# Side-chain replacements in a nanobody designed against a Cellulomonas AbiEi domain protein

Target, an AbiEi antitoxin C-terminal domain-containing protein from Cellulomonas: MADALSLLPAPCVLPRLVRRGDLPPGEWVGMQLDGVLVALTDDVAVTTERPPEPGDRAQALAPALPRHGVLGRDAAAWVHAGGRAPARACVLVPVGVRRPDARPDRASAETVFAQGDVVVVAGVPVTSPVRTGADVARWVEGAAAVERLVALASCGVDLQEVRARLAAMTGRRHVRRAFGALEDASERVASLGVARGEPQRSASSGRAPVMR

Starting nanobody (VHH): QVQLVESGGGLVQAGGSLRLSCAASGRTFSIYAMGWYRQAPGKQRELVAAINSGGRTAYGDFVKGRFTISRGNAKNTVYLQMNSLSVEDTAVYYCAASNMNLDLEVAMLPRFIDYWGQGTQVTVSS

In silico complex, binder last:
């Protein structure tokens, strides 16, 4: 499915990830209408030879990362599981590091990271899927938290591991309501499981893809 | 401020060995994750080896047991022993330090490197 790109003049060879500001006026919309690009965000698209993947979404948000920053909360959930792009990239920095300057395209917060809380997705630091679930439950409001958690589960995240991670945060802000969001997401996943027909496994060994 | 100074680079024949050293200034060296990156002409920097403050190590896939990283915290120095060198190992080697208390592969991402050395050339002749 790269045949259309093979017909372009050599100066018009497209990289996988294309930013709106790098295109001449009008081409952003035109290339999407022609099926050459599919938008990930208002300002970032990928070529259409394969569906968007977590690496594409991580790369789309990478310019918002400051030094010592890690993509977190709903931004990390979107990287892992797709769905609706976040309005602003959530960036987490370690406690004791100067918070980044305010910008319209990102929100920042301080946090403590434990071992295993950060993974690398296409060169971009992102909270792990389980840590992301715990953070979404705590910090994303309302029905959106449940939708992000269900999307994570659909990509193989074990919500029982998320529950265990959240339980280790007892006494931290929003943990009680986070258990409520996690229960709601678990109920929705259970109601969808009959339609999928997938066998259940023990909580610690979910069917998430194994990276080798 | 921490400064990193590499030494031990040079010209070596294929199959030979070199030992790189990276001396660090500063009394907080013991808390840093330390590592070696390399960059051959026309290529991106790639991680060669890393060691955290507790002594755990990681290596790039291309190393295949030929290189060993170690640290001497009393001397504020990190070492890279390179054996069985080939022409493909020719590059500028950079010492790097990170104050991120994370898994070693994450801590050594270039964006998390707090300090870089100026580099030392390693040239392997066939």
């Amino acid at each position: 499915m790269a045949d259309a790109l093979s017909l372009l003049p050599a100066p018009c060879v497209l990289p996988r990830l294309v930013r709106r500001g790098d295109l001449p006026p009008g081409e952003w919309v035109g290339m999407q209408l022609d099926g050459v690009l599919v938008a990930l965000t208002d300002d970032v698209a990928v070529t259409t030879e394969r569906p968007p993947e977590p690496g594409d979404r991580a790369q789309a948000l990478a310019p918002a990362l400051p030094r010592h920053g890690v993509l977190g909360r709903d931004a990390a959930a979107w990287v892992h599981a797709g769905g609706r792009a976040p309005a602003r990239a959530c960036v987490l920095v370690p406690v004791g590091v100067r918070r980044p300057d305010a910008r319209p395209d990102r929100a920042s917060a301080e946090t403590v990271f434990a071992q295993g809380d950060v993974v690398v997705v296409a060169g971009v630091p992102v909270t792990s899927p389980v840590r992301t679930g715990a953070d979404v439950a705590r910090w994303v409001e309302g029905a959106a938290a449940v939708e992000r958690l269900v999307a994570l589960a659909s990509c193989g995240v074990d919500l029982q591991e998320v529950r265990a991670r959240l339980a280790a945060m007892t006494g931290r802000r929003h943990v009680r309501r986070a258990f409520g969001a996690l229960e709601d997401a678990s109920e929705r996943v259970a109601s969808l499981g009959v339609a999928r027909g997938e066998p259940q496994r023990s909580a610690s060994s979910g069917r998430a893809p194994v990276m080798r | 401020q921490v400064q990193l100074v590499e030494s031990g680079g040079g010209l070596v024949q294929a199959g030979g060995s070199l030992r790189l050293s990276c001396a660090a200034s500063g009394r907080t060296f013991s808390i840093y994750a330390m590592g070696w990156y390399r960059q051959a002409p026309g290529k991106q920097r790639e991680l060669v080896a890393a060691i955290n403050s507790g002594g755990r190590t990681a290596y790039g896939d291309f190393v295949k047991g030929r290189f060993t990283i170690s640290r001497g915290n009393a001397k504020n120095t990190v070492y890279l022993q390179m054996n069985s060198l080939s022409v493909e190992d020719t590059a500028v080697y950079y010492c790097a330090a990170s104050n991120m208390n994370l898994d070693l592969e994450v801590a050594m991402l270039p964006r998390f490197i707090d300090y870089w050395g100026q580099g030392t050339q390693v040239t392997v002749s066939s």

The target site comprised a loop from Leu65 to Val70 and a mostly nonpolar patch around the strand residues Val118, Val120 and Pro125. The starting binder engaged it through CDR3. Binder Leu102, Val106 and Leu109 covered the patch, while Met100 and Arg111 through Asp114 met the loop and its surroundings.

All structures and binding outcomes were computed, and none was measured. Numbering is sequential along each chain and follows no antibody scheme. Each design was compared with its template, the best design up to that point.

## Phe112Tyr

The predicted effect of Phe112Tyr was negative. Binder Phe112 had rested against target His68 and Pro125, whereas the tyrosine variant could not be placed reliably. The added hydroxyl may have been hard to accommodate between those rings. The template was kept.

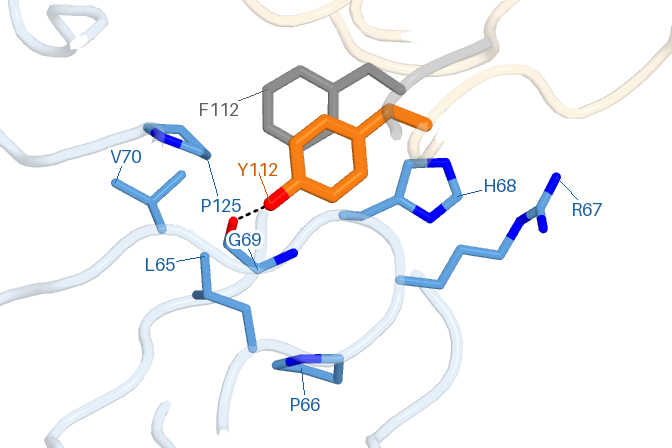
Phe112Tyr, with the old side chain in gray, the new one in orange, and target Leu65 through Val70 and Pro125 in blue. Here and below, any dashes link polar atoms that lie close in one sampled model; the text follows the consensus of the predictions, so the two can differ.

## Arg56His, Asn101His, Asp103Thr and Ile113Asp

The calculation disfavored these four replacements. In the template, binder Arg56 had no stable contact, Asn101 and Asp103 grazed the region around target Gln115, and the Ile113 backbone hydrogen-bonded to target Arg67. The variant gave no dependable complex, and no single replacement could be blamed.

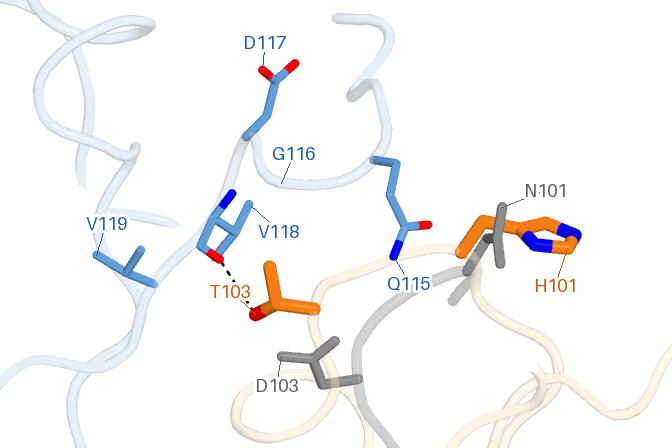
Asp103Thr and Asn101His beside target Gln115 through Val119.

## Arg111Asn

Arg111Asn was expected to help binding, and this design became the template. Binder Arg111 had lain against target Leu65 and Pro125. Asparagine instead hydrogen-bonded to the backbone of target Pro66 and Gly69, and its own backbone bonded to that of His68. Binder Phe112 also gained contact with target Val70. A short amide probably suited the exposed peptide groups of this loop better than a long, charged side chain.

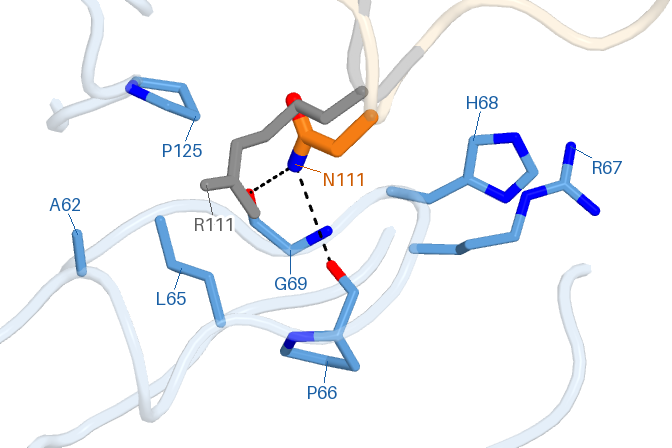
Arg111Asn with target Ala62, Leu65 through Gly69, and Pro125.

## Asp103Tyr

Asp103Tyr had a strongly negative predicted effect. Binder Asp103 had only brushed target Gln115, Gly116 and Val118, yet the variant had no reliable placement. Such light contacts did not explain the loss, although a bulky ring might have crowded this edge or altered the shape of CDR3.

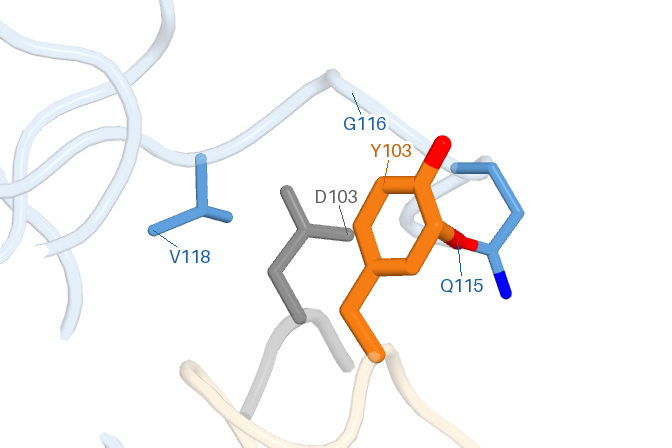
Asp103Tyr near target Gln115, Gly116 and Val118.

## Asp103Ser and Leu109Phe

Together, Asp103Ser and Leu109Phe were heavily disfavored by the calculation. Binder Leu109 had fitted against target Val120 and Pro125, and the new complex was too uncertain to interpret. Phenylalanine may have been too large there, but losing binder Asp103 could equally have been responsible.

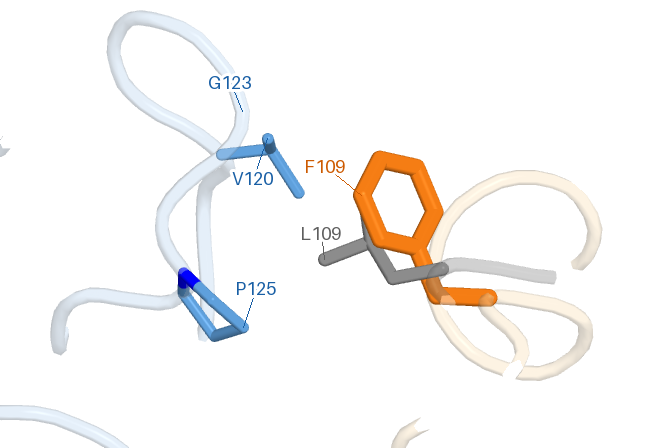
Leu109Phe with target Val120, Gly123 and Pro125.

## Asp114Glu

Asp114Glu was expected to hurt binding considerably. Binder Asp114 had formed a salt bridge with target Arg67 and a hydrogen bond to His68, and no credible binding mode emerged with glutamate. Because glutamate keeps the charge and adds one methylene, the reach of the carboxylate appeared to matter.

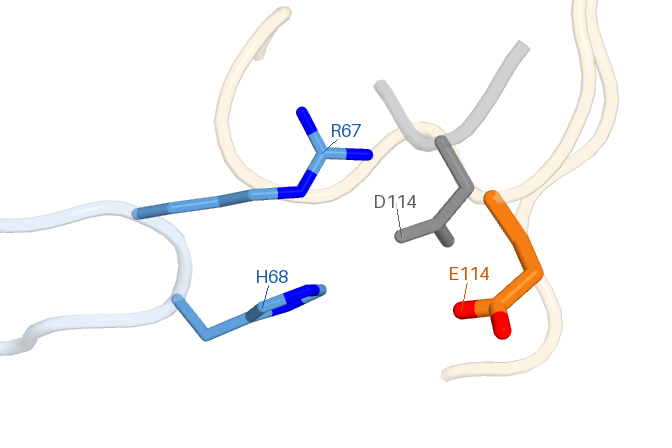
Asp114Glu beside target Arg67 and His68.

## Ala58Leu

The calculation favored Ala58Leu, which was carried forward. Neither residue at this CDR2 position made lasting contact with the target. The binder shifted in the modelled complex, but direct contacts did not account for the gain.

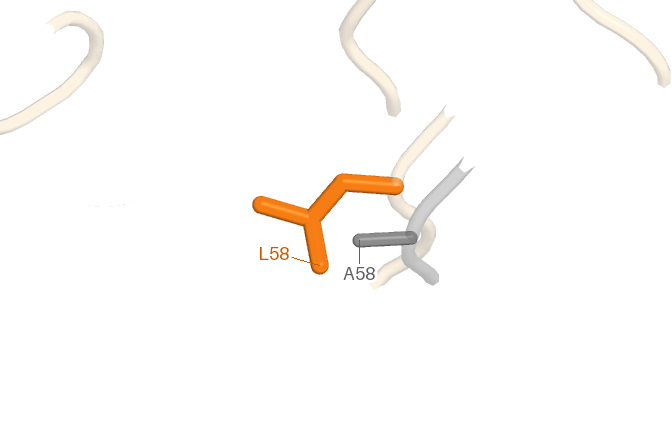
Ala58Leu, with no target residue near enough to be drawn.

## Phe29Ser, Ser53Arg, Asn99Thr and Met100Phe

The predicted effect of this set was positive, and all four replacements entered the template. Only binder position 100 consistently touched the target, where phenylalanine met His68, Pro94 and Val97 as methionine had.

Elsewhere, binder Asn111 gained packing against target Arg67 and exchanged its hydrogen bond to the Pro66 backbone for one to the His68 backbone. The backbone of binder Ile113 also bonded to target Arg67. CDR3 may have settled differently on the loop, but the benefit could not be assigned to any one replacement.

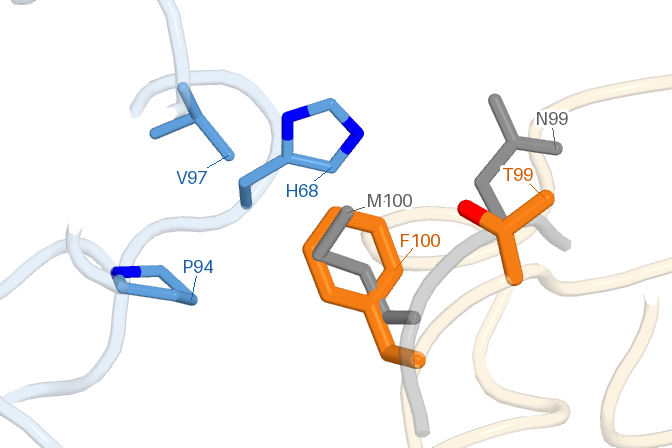
Met100Phe and Asn99Thr with target His68, Pro94 and Val97.

## Leu102Lys, Asp103Pro, Glu105Tyr and Phe112Tyr

This combination was strongly disfavored by the calculation. The binder sat differently, and Tyr112 kept target His68 and Pro94 but lost Val70 and Pro125. Binder position 102 grazed target Gly96 instead of Phe113, while positions 103 and 105 lost their light contacts. The result agreed with the earlier penalty for Phe112Tyr, although proline could also have distorted CDR3.

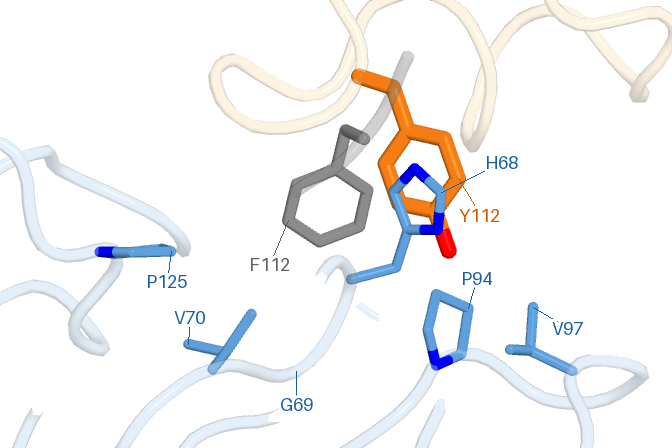
Phe112Tyr among target His68, Gly69, Val70, Pro94, Val97 and Pro125.

## Asn52Thr, Arg53Ser, Phe100Met and Asn111Arg

These replacements, three of them reversions, were expected to hurt. Binder Arg111 returned to target Leu65 and Pro125 and bonded to the Pro66 backbone, giving up the hydrogen bonds to His68 and Gly69. Binder Phe112 lost target Val70, and Met100 lacked the contact with target Val97. Binder positions 52 and 53 stayed out of the interface. Given the earlier single replacement at 111, arginine was a likely contributor.

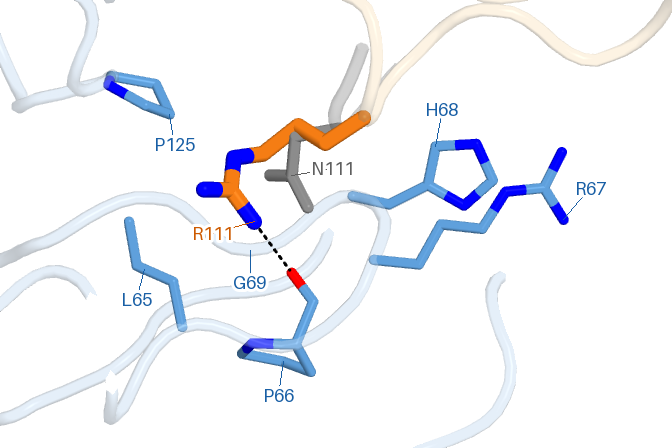
Asn111Arg with target Leu65 through Gly69 and Pro125.

## Leu58Glu, Phe100His, Asn111Arg and Ile113Val

The four replacements had a negative predicted effect. Binder His100 hydrogen-bonded to target His68 but no longer reached Pro94 or Val97. Binder Arg111 bonded to the backbone of target Leu65, Pro66 and His68, but not Gly69. Binder Val113 preserved the backbone bond to target Arg67, and Glu58 made no stable contact. New hydrogen bonds were therefore not enough to improve the design.

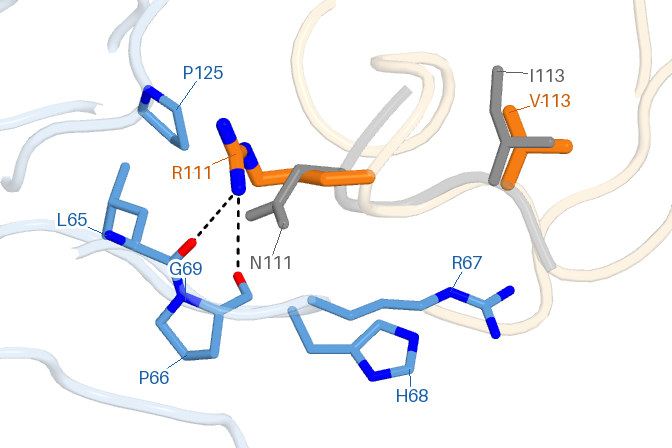
Asn111Arg and Ile113Val beside target Leu65 through Gly69 and Pro125.

## Phe100Met, Val106Leu, Asn111Phe and Asp114Glu

A large negative effect was predicted for this group, which yielded no trustworthy complex. Phenylalanine at binder position 111 lacked an amide to offer the target loop, and leucine enlarged the side chain that had rested on target Val118. Asp114Glu had been very costly alone and may have sufficed here.

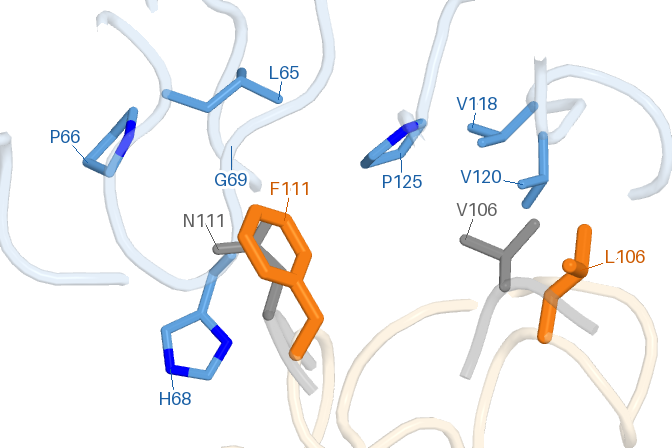
Asn111Phe and Val106Leu with target residues including His68, Gly69, Val118 and Val120.

## Asn52Ser and Phe100Ser

Asn52Ser with Phe100Ser was favored by the calculation, and both joined the template. Binder Ser100 only skimmed target His68, giving up the ring's packing there and on Pro94 and Val97. Position 52 still had no persistent contact. Binder Asn111 regained its bond to the target Pro66 backbone and lost its recently acquired contacts with Arg67 and His68. Bulk at position 100 thus seemed dispensable, though the two replacements were not tested separately.

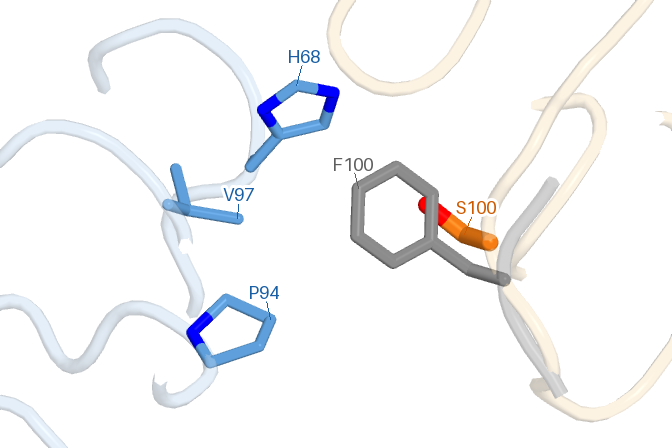
Phe100Ser near target His68, Pro94 and Val97.

## Ser100His, Asp103Gln, Phe112Tyr and Asp114Tyr

This set was expected to hurt badly, and the variant could not be positioned with confidence. Tyrosine at binder position 114 removed the charge that had paired with target Arg67. Positions 103 and 112 had also proved sensitive to single replacements, so several causes were plausible.

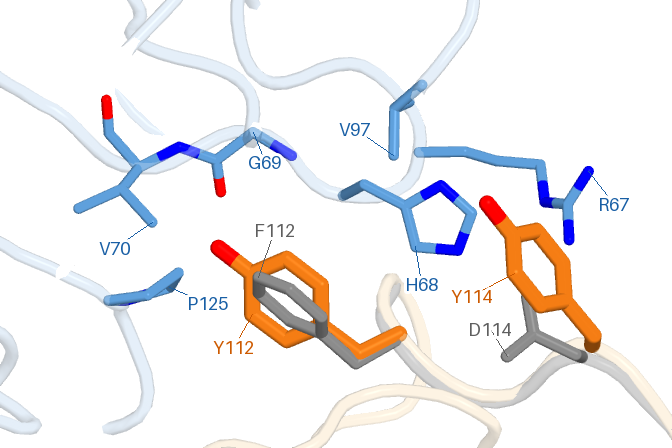
Phe112Tyr and Asp114Tyr, laid onto the template's pose, with target Arg67 through Val70, Val97 and Pro125.

## Leu102Gly

The calculation strongly disfavored Leu102Gly. Binder Leu102 had made only marginal contact with target Phe113, and glycine made none that lasted. That small change hardly explained the penalty. Glycine may have made CDR3 too flexible, or leucine may have supported its fold.

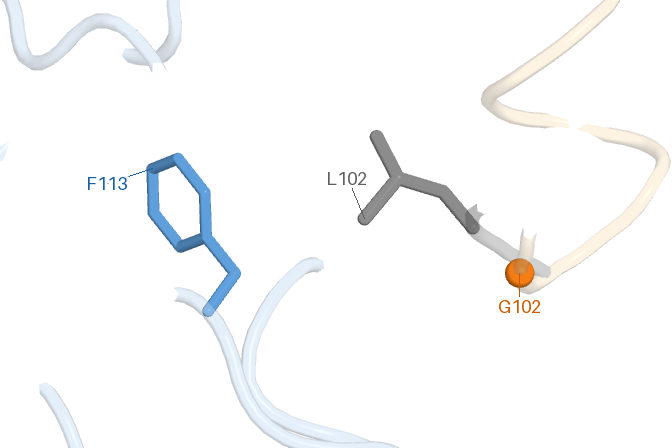
Leu102Gly beside target Phe113.

## Asn111Arg and Ile113Leu

For Asn111Arg with Ile113Leu, the predicted effect was negative. Binder Arg111 kept the backbone pairing with target His68, lay against Leu65 and Pro125, and bonded to the Leu65 backbone, but the bonds to Pro66 and Gly69 were lost. Binder Leu113 gained a backbone bond to target Arg67, which apparently did not compensate.

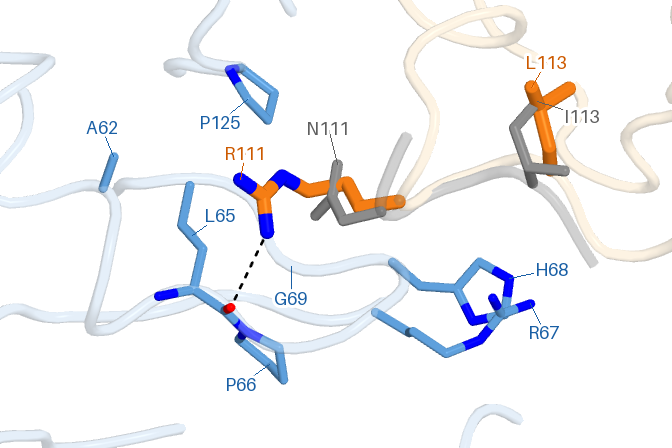
Asn111Arg and Ile113Leu with target Ala62, Leu65 through Gly69, and Pro125.

## The resulting design and the preferences of the site

The best design overall: QVQLVESGGGLVQAGGSLRLSCAASGRTSSIYAMGWYRQAPGKQRELVAAISRGGRTLYGDFVKGRFTISRGNAKNTVYLQMNSLSVEDTAVYYCAASTSNLDLEVAMLPNFIDYWGQGTQVTVSS

It differed from the start by Phe29Ser, Asn52Ser, Ser53Arg, Ala58Leu, Asn99Thr, Met100Ser and Arg111Asn. The calculation favored it by a wide margin over the starting nanobody and modelled its interface with confidence.

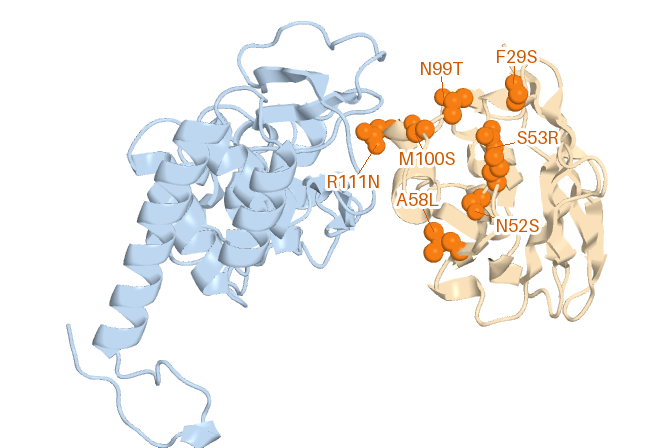
The whole final complex, with the target in pale blue, the binder in pale orange, and side chains that differ from the start as orange spheres.

At the target loop, the predictions favored three binder residues. Asn111 supplied a short amide for the backbone of Pro66 and Gly69, Phe112 a plain aromatic ring for His68, Val70 and Pro125, and Asp114 a short acid for Arg67 and His68. On the nonpolar patch, binder Val106 and Leu109 provided aliphatic packing against target Val118, Val120, Gly123 and Pro125, and Glu105 also rested on Val120, although none of these three was varied alone.

The predictions also favored retaining binder Leu102 and Asp103 despite their light contacts, preferred leucine to alanine at 58, and accepted a small serine at 100. They argued against arginine at 111, tyrosine at 103 or 112, glycine at 102, and a longer acid at 114.